Designing a minibinder for a DUF6314 domain-containing protein

This site on the DUF6314 domain-containing protein of Avrilella dinanensis poses a problem of mixed chemistry. Its strands and loops set aromatic and aliphatic side chains among charged ones, so a binder must cover hydrophobic surface without burying charges that lack partners.

Target sequence: MKNSKDFFAGRWHFTRKIYHAETLYAQGEGEAVFMPSESDNKLIYNESGFIILAENQKQLPFHRSFLYGFEQEKITVFFNDGMDKGKLYQQYIYDKEKQLIQSVCEHLCVADGYDGKYFLTDGNSFRLETRIQGPKKDMFIHTFFRRI

Starting 90-residue minibinder: MDKVEILKEGNEAVIKISNTNGSPLAIDVAIKVDKDGNATVSPSSPDPELQYASYELKHLEDGRIALVIDDADGITEHVFRIEDVLKLLR

The two are predicted to dock like this:
Amino acid sequence: MKNSKDFFAGRWHFTRKIYHAETLYAQGEGEAVFMPSESDNKLIYNESGFIILAENQKQLPFHRSFLYGFEQEKITVFFNDGMDKGKLYQQYIYDKEKQLIQSVCEHLCVADGYDGKYFLTDGNSFRLETRIQGPKKDMFIHTFFRRI
Amino acid sequence: MDKVEILKEGNEAVIKISNTNGSPLAIDVAIKVDKDGNATVSPSSPDPELQYASYELKHLEDGRIALVIDDADGITEHVFRIEDVLKLLR
Repeated sequence: MKNSKDFFAGRWHFTRKIYHAETLYAQGEGEAVFMPSESDNKLIYNESGFIILAENQKQLPFHRSFLYGFEQEKITVFFNDGMDKGKLYQQYIYDKEKQLIQSVCEHLCVADGYDGKYFLTDGNSFRLETRIQGPKKDMFIHTFFRRI
Repeated sequence: MDKVEILKEGNEAVIKISNTNGSPLAIDVAIKVDKDGNATVSPSSPDPELQYASYELKHLEDGRIALVIDDADGITEHVFRIEDVLKLLR
């Protein structure tokens, strides 16, 4: 893979599993797109889909937007929706030898810490693992993306 | 169970509705009301991964707004009088 921006650009279908305290809490699927922005080193990320709660099979929709910035080995992600639009969410370092993108430190939301890892498997798929830990949260989110 | 706060932010009134004792996947929502009484709704939690819900903001005939949230805690409704909210902008 020549650079991470070119790898991510395009349309993706994903499946998602959400665990609470190591128990499957919800799962779902959706679609995502990393599309060009006015800046050469940035992509606009949009995702939408649904999850189904394991407890009662309730279906809940979602959509999110982020702005990804790519500078050498650094990937910086900003919120692109909601009340925090424009604020920094997370910074990542791309290790080409390991084909791994991982957060450089926790993102803190009040008392909750967010850590993320992207596992780059081949040119058409990747996994994103996010762990959220805090006084009232113990969540693990596994998202598997496949290029459409 | 939800916590409701009403704040002034610049020239807008902001109603924040926070989940204080619900499901880890329940969302926080904010309603912004401008000086003309126009209201918009958006997620207010900085949580990047935990915003699974549908919500609808309705304007009622009698100068009230109603927010219906359908999330992991179920369906909830919050009703506000626009004129009461706008008093914060004076």

All structures and binding changes here are computed, not measured. Each mutant is made from the best design so far, called the template.

1. Compared with the template, the mutant carrying E49Y and L50Y shows essentially no change in predicted affinity. Position 49 keeps target Thr130 but loses Ile141, while position 50 leaves target Ile132 and Lys137 and only grazes Ile141. The loop accommodates both rings without better packing, and neither is kept.

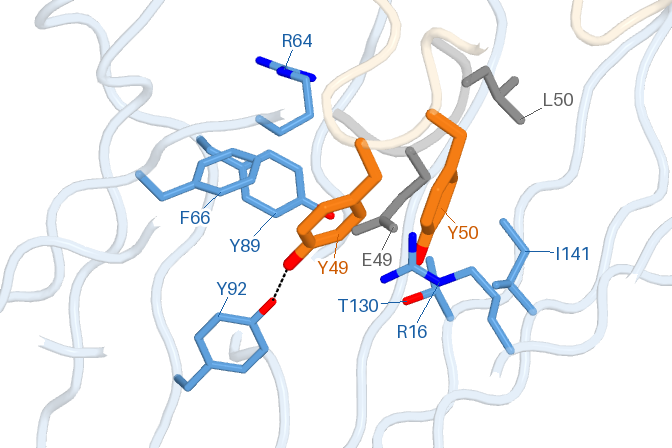
E49Y and L50Y near target Thr130 and Ile141, with old side chains gray, new ones orange and target residues blue. Here and below, any dashes link polar atoms that lie close in one sampled model; the description keeps to bonds found in a majority of the models.

2. Y52M with A72I is predicted to be strongly affinity-reducing. The template's Tyr52 hydrogen-bonds to target Arg16 and lies against Ile18, Ile51, Leu60 and Phe62. Methionine has neither ring nor hydroxyl, a plausible cause, but the mutant cannot be placed reliably and A72I may contribute. The template stays.

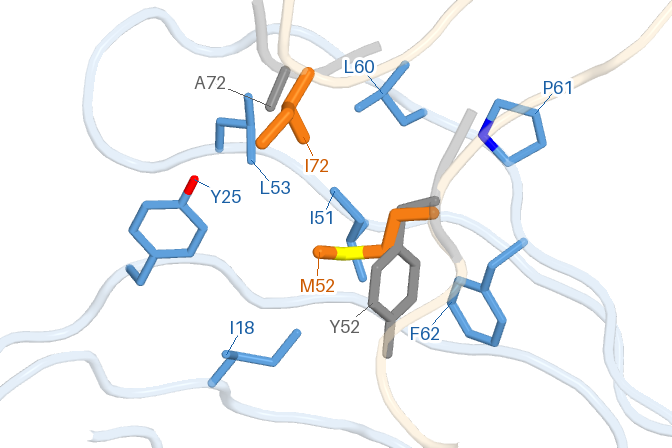
Y52M and A72I with target Ile18, Ile51, Leu53, Leu60 and Phe62.

3. Set against the template, the K32Q and A72V mutant has superior predicted binding. Binder Ala72 scarcely reaches target Leu53 and Leu60, whereas valine nestles against both; Gln32 touches target Met83 as lysine does. Better hydrophobic packing may outweigh contacts lost elsewhere, though neither substitution is tested alone. This becomes the template.

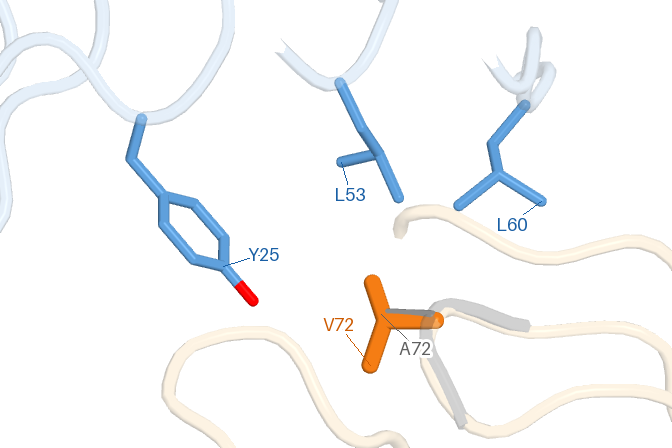
A72V with target Tyr25, Leu53 and Leu60.

4. E9A with S44T leaves predicted affinity about level. Binder Thr44 turns a glancing contact with target Met83 into packing, while position 9 loses its faint touch on that residue. Neither is kept.

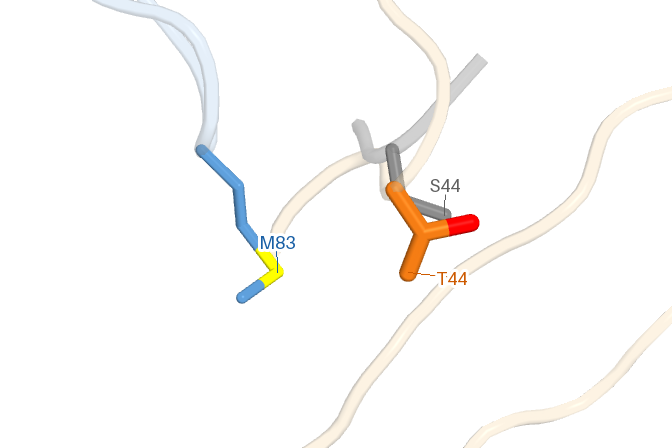
S44T beside target Met83.

5. N21S with I75E is computed to be affinity-enhancing. Neither position holds a target contact before or after. Binder Tyr52 regains target Leu60 and binder Leu25 loses target Ile18, but these shifts do not clearly explain the gain. Both substitutions join the template.

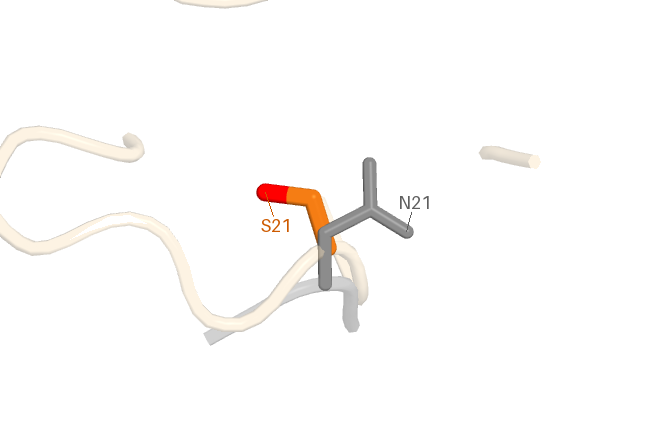
N21S, with no target residue near enough to draw.

6. The A30V and D47L mutant is far inferior in modelled binding. Binder Asp47 hydrogen-bonds to target Tyr114 and forms a salt bridge with Lys137; leucine offers only packing against target Ile132 and Lys137. Position 30 still touches target Met83, but binder Pro43 loses its backbone hydrogen bond there. The missing polar bonds probably matter, and the template stays.

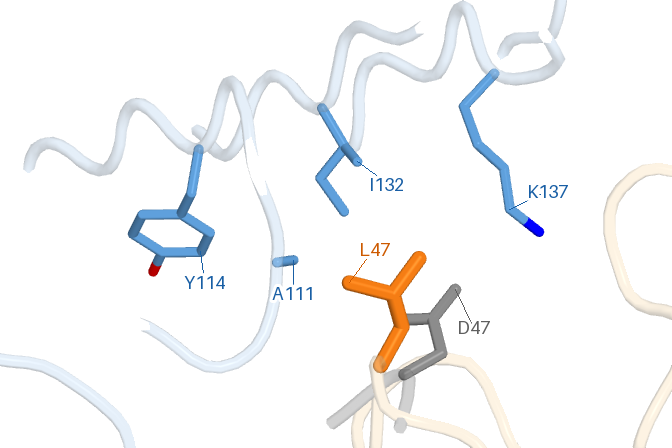
D47L among target Tyr114, Ile132 and Lys137.

7. With D70E and V72D, the binder loses predicted affinity. Glu70 preserves the salt bridge to target Lys58. Binder Asp72 gains a hydrogen bond to target Tyr25 but gives up Leu60, and its charge beside target Leu53 may be costly to shield from water. Both are dropped.

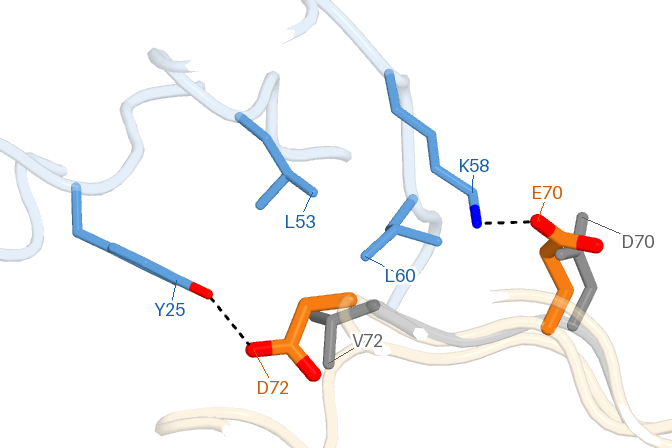
V72D and D70E with target Tyr25, Leu53, Lys58 and Leu60.

8. P24R with A53S is predicted to reduce affinity sharply. Binder Pro24 rests against target His20, Tyr25 and Met139, whereas arginine merely brushes Tyr25. Position 53 keeps its backbone hydrogen bond to target Pro61, so losing the compact, rigid ring at 24 is the likelier cause. The template stays.

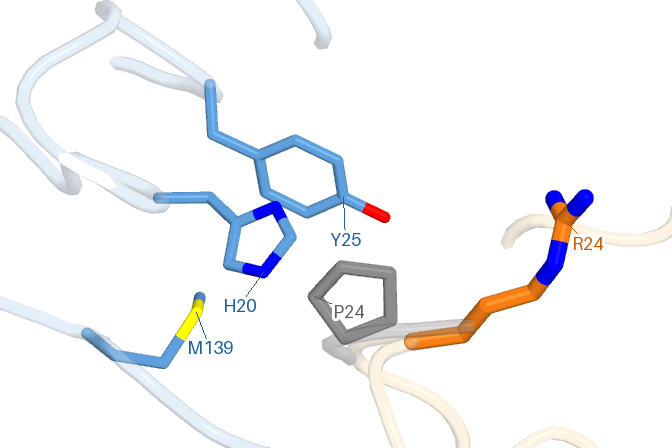
P24R with target His20, Tyr25 and Met139.

9. The S44A and P46K mutant is indistinguishable from the template in predicted binding. Binder Lys46 reaches target Cys109, where proline has no lasting contact, and position 44 still skims target Met83. Binder Val72 meanwhile loses target Leu60. Neither substitution is adopted.

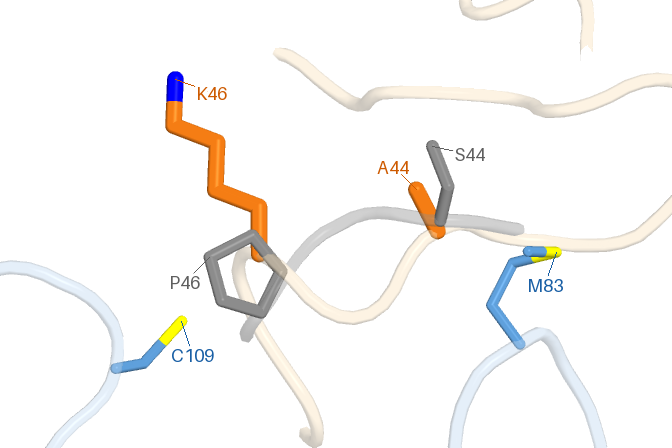
P46K and S44A near target Met83 and Cys109.

10. P46K with Q51N brings no appreciable change in computed affinity. Binder Lys46 meets target Asp84 and Cys109. The shorter amide at 51 still lies against target Arg64 and adds a hydrogen bond to the His63 backbone, perhaps merely replacing one to water. The template stays.

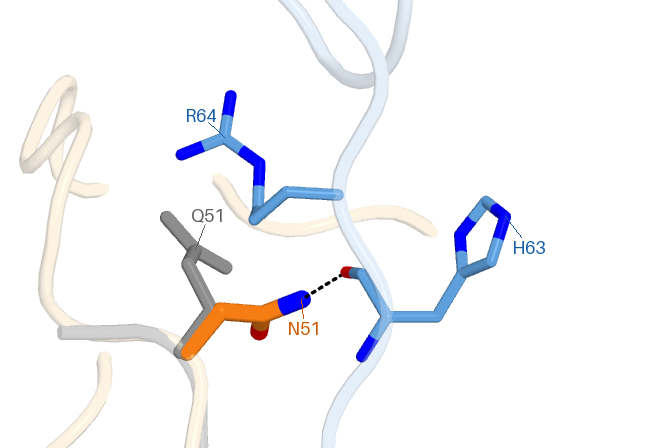
Q51N beside target His63 and Arg64.

11. N11D, Q51N, H59V and L88V together are predicted to be affinity-neutral. Binder Asn51 again bonds to the backbone of target His63, again without evident benefit, and the other positions lie off the interface. None is kept.

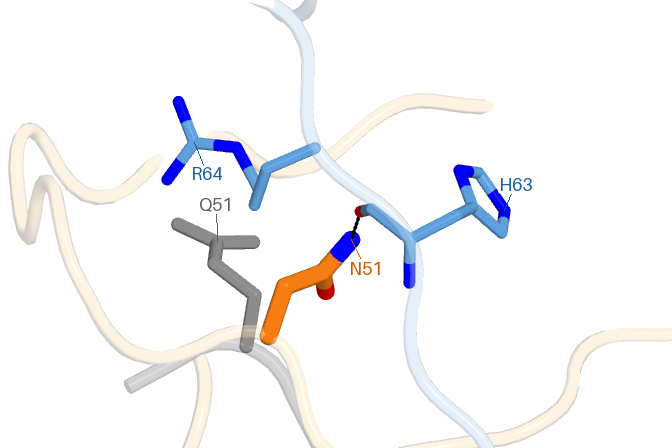
Q51N with target His63 and Arg64.

12. The L25F, S42Q, P46I and D71Y mutant has far inferior predicted binding. Binder Phe25 adds target Ile18, Gln42 presses on target Gly82 and Met83, and Ile46 reaches target Arg64, Phe79 and Asp84. Position 71 keeps its backbone bond to target Lys58. However, binder Pro24 loses target His20, and binder Ala30 and Gln32 lose target Met83, suggesting that added bulk unsettles the fit. All are dropped.

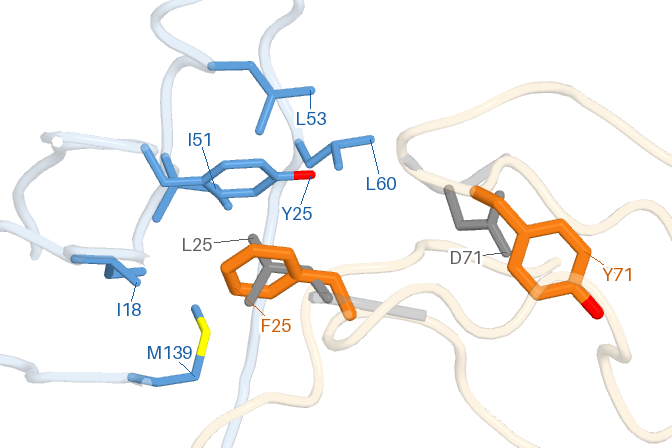
L25F and D71Y with target Ile18, Tyr25, Leu53 and Met139.

13. The binder carrying E9L, L25Q, S45D and V72A shows a loss of predicted affinity. Its Gln25 loses target Met139, its Asp45 sits near the like charge of target Asp84, and its Ala72 withdraws from target Leu53 and Leu60. Position 9 still grazes target Met83. Poorer packing and repulsion may both contribute, and the template stays.

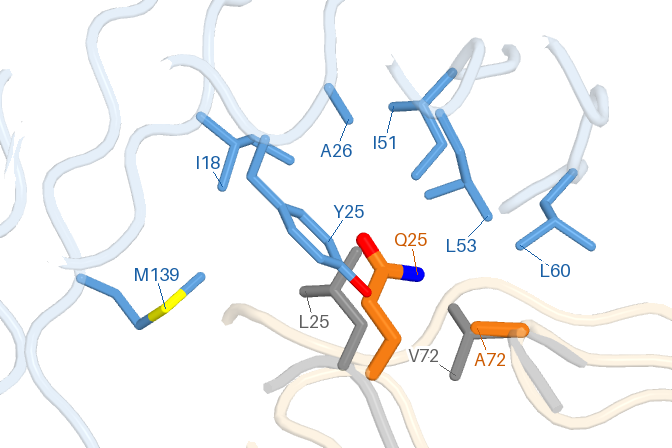
L25Q and V72A with target Tyr25, Leu53, Leu60 and Met139.

14. D2Y, L7F, S42G and P46K together are modelled as affinity-enhancing. Binder Phe7, unlike leucine, reaches target Met83, as binder Val14 now does. Binder Glu9 gains a salt bridge to target Lys87, and binder Ser23 a hydrogen bond to target Tyr25, while positions 47, 48 and 51 shed some packing. Positions 2 and 46 make no lasting contact, and 42 only skims target Gly82. Fuller enclosure of the methionine may explain the gain, though no substitution is isolated. All enter the template.

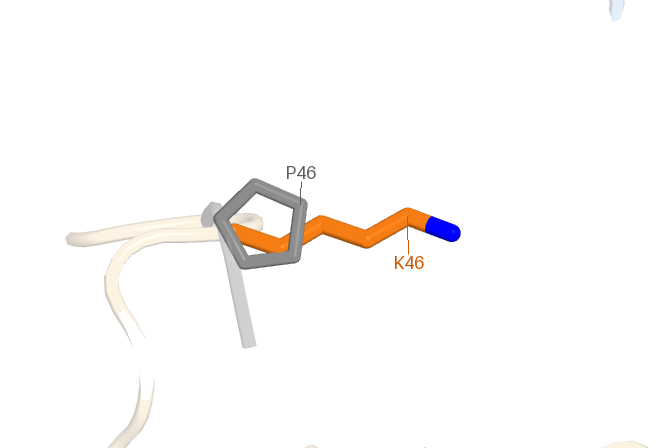
P46K, with no target residue near enough to draw.

15. The F7K, E49D, Y52L and E56A mutant is far inferior in predicted binding. Binder Lys7 abandons target Met83, and the shorter Asp49 loses glutamate's hydrogen bonds to target Tyr89 and Thr130. Binder Leu52 retains only target Ile51 among tyrosine's partners, while position 56 remains off the interface. Any of these losses could matter, and the template stays.

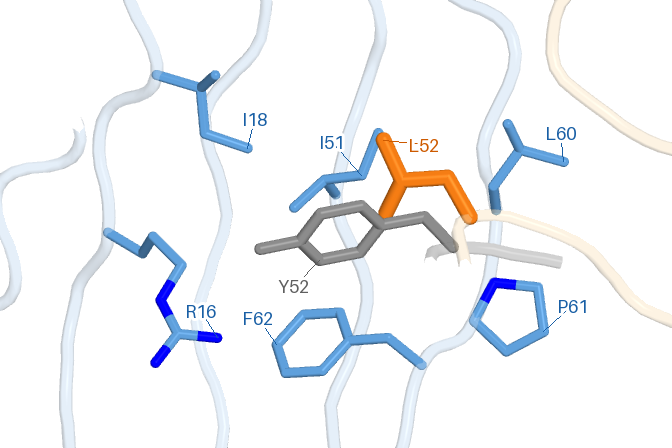
Y52L among target Arg16, Ile18, Ile51, Leu60 and Phe62.

16. S23K with Q51N leaves predicted affinity about unchanged. Position 23 loses its hydrogen bond to target Tyr25, and binder Ser45 its bonds to target Asp84. New bonds from binder Asn51 to target His63, and from the binder's Pro24 backbone to target Tyr25, may compensate. Neither substitution is kept.

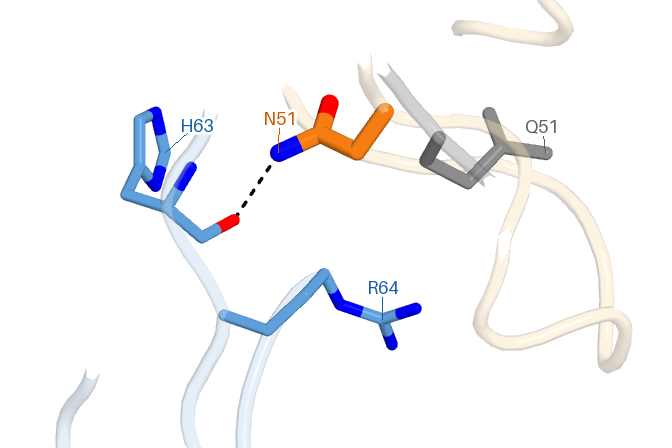
Q51N near target His63 and Arg64.

The best design is mutant 14, which carries D2Y, L7F, N21S, K32Q, S42G, P46K, A72V and I75E. Its predicted binding is far better than the starting design's, and its interface is confidently modelled.

Final sequence: MYKVEIFKEGNEAVIKISNTSGSPLAIDVAIQVDKDGNATVGPSSKDPELQYASYELKHLEDGRIALVIDDVDGETEHVFRIEDVLKLLR

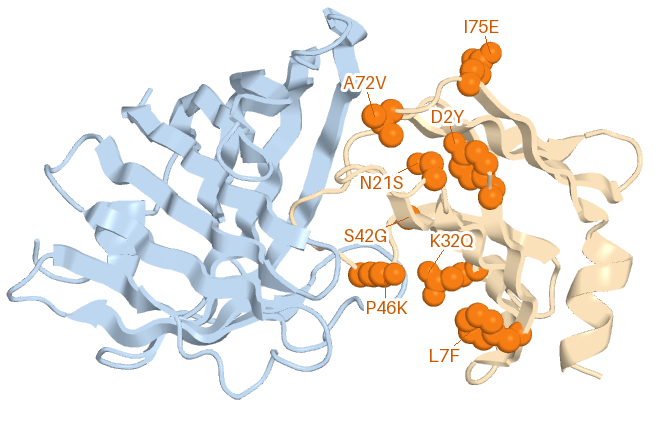
The final complex, with the target pale blue, the binder pale orange and substituted side chains as orange spheres.

The predictions favor a binder with tyrosine at 52, whose ring covers target Ile18, Ile51, Leu60 and Phe62 while it hydrogen-bonds to Arg16. They also favor aspartate at 47 facing target Tyr114 and Lys137, and proline at 24 against target His20, Tyr25 and Met139. Target Met83 appears to suit a hydrophobic surround, including binder Phe7. Valine looks preferable at 72, although it is not among the final model's steady contacts. Backbone hydrogen bonds from binder positions 43, 53 and 71, and salt bridges from binder Glu9 and Asp70, support this arrangement.

Because substitutions always come in groups, these preferences are inferences. Mutants are predicted to fare worse when they remove the ring at 52 or the charge at 47, put arginine at 24, place acids beside target Leu53 or Asp84, or enlarge several interface residues at once. Extra contacts at binder positions 44, 46 and 51 bring no clear predicted reward.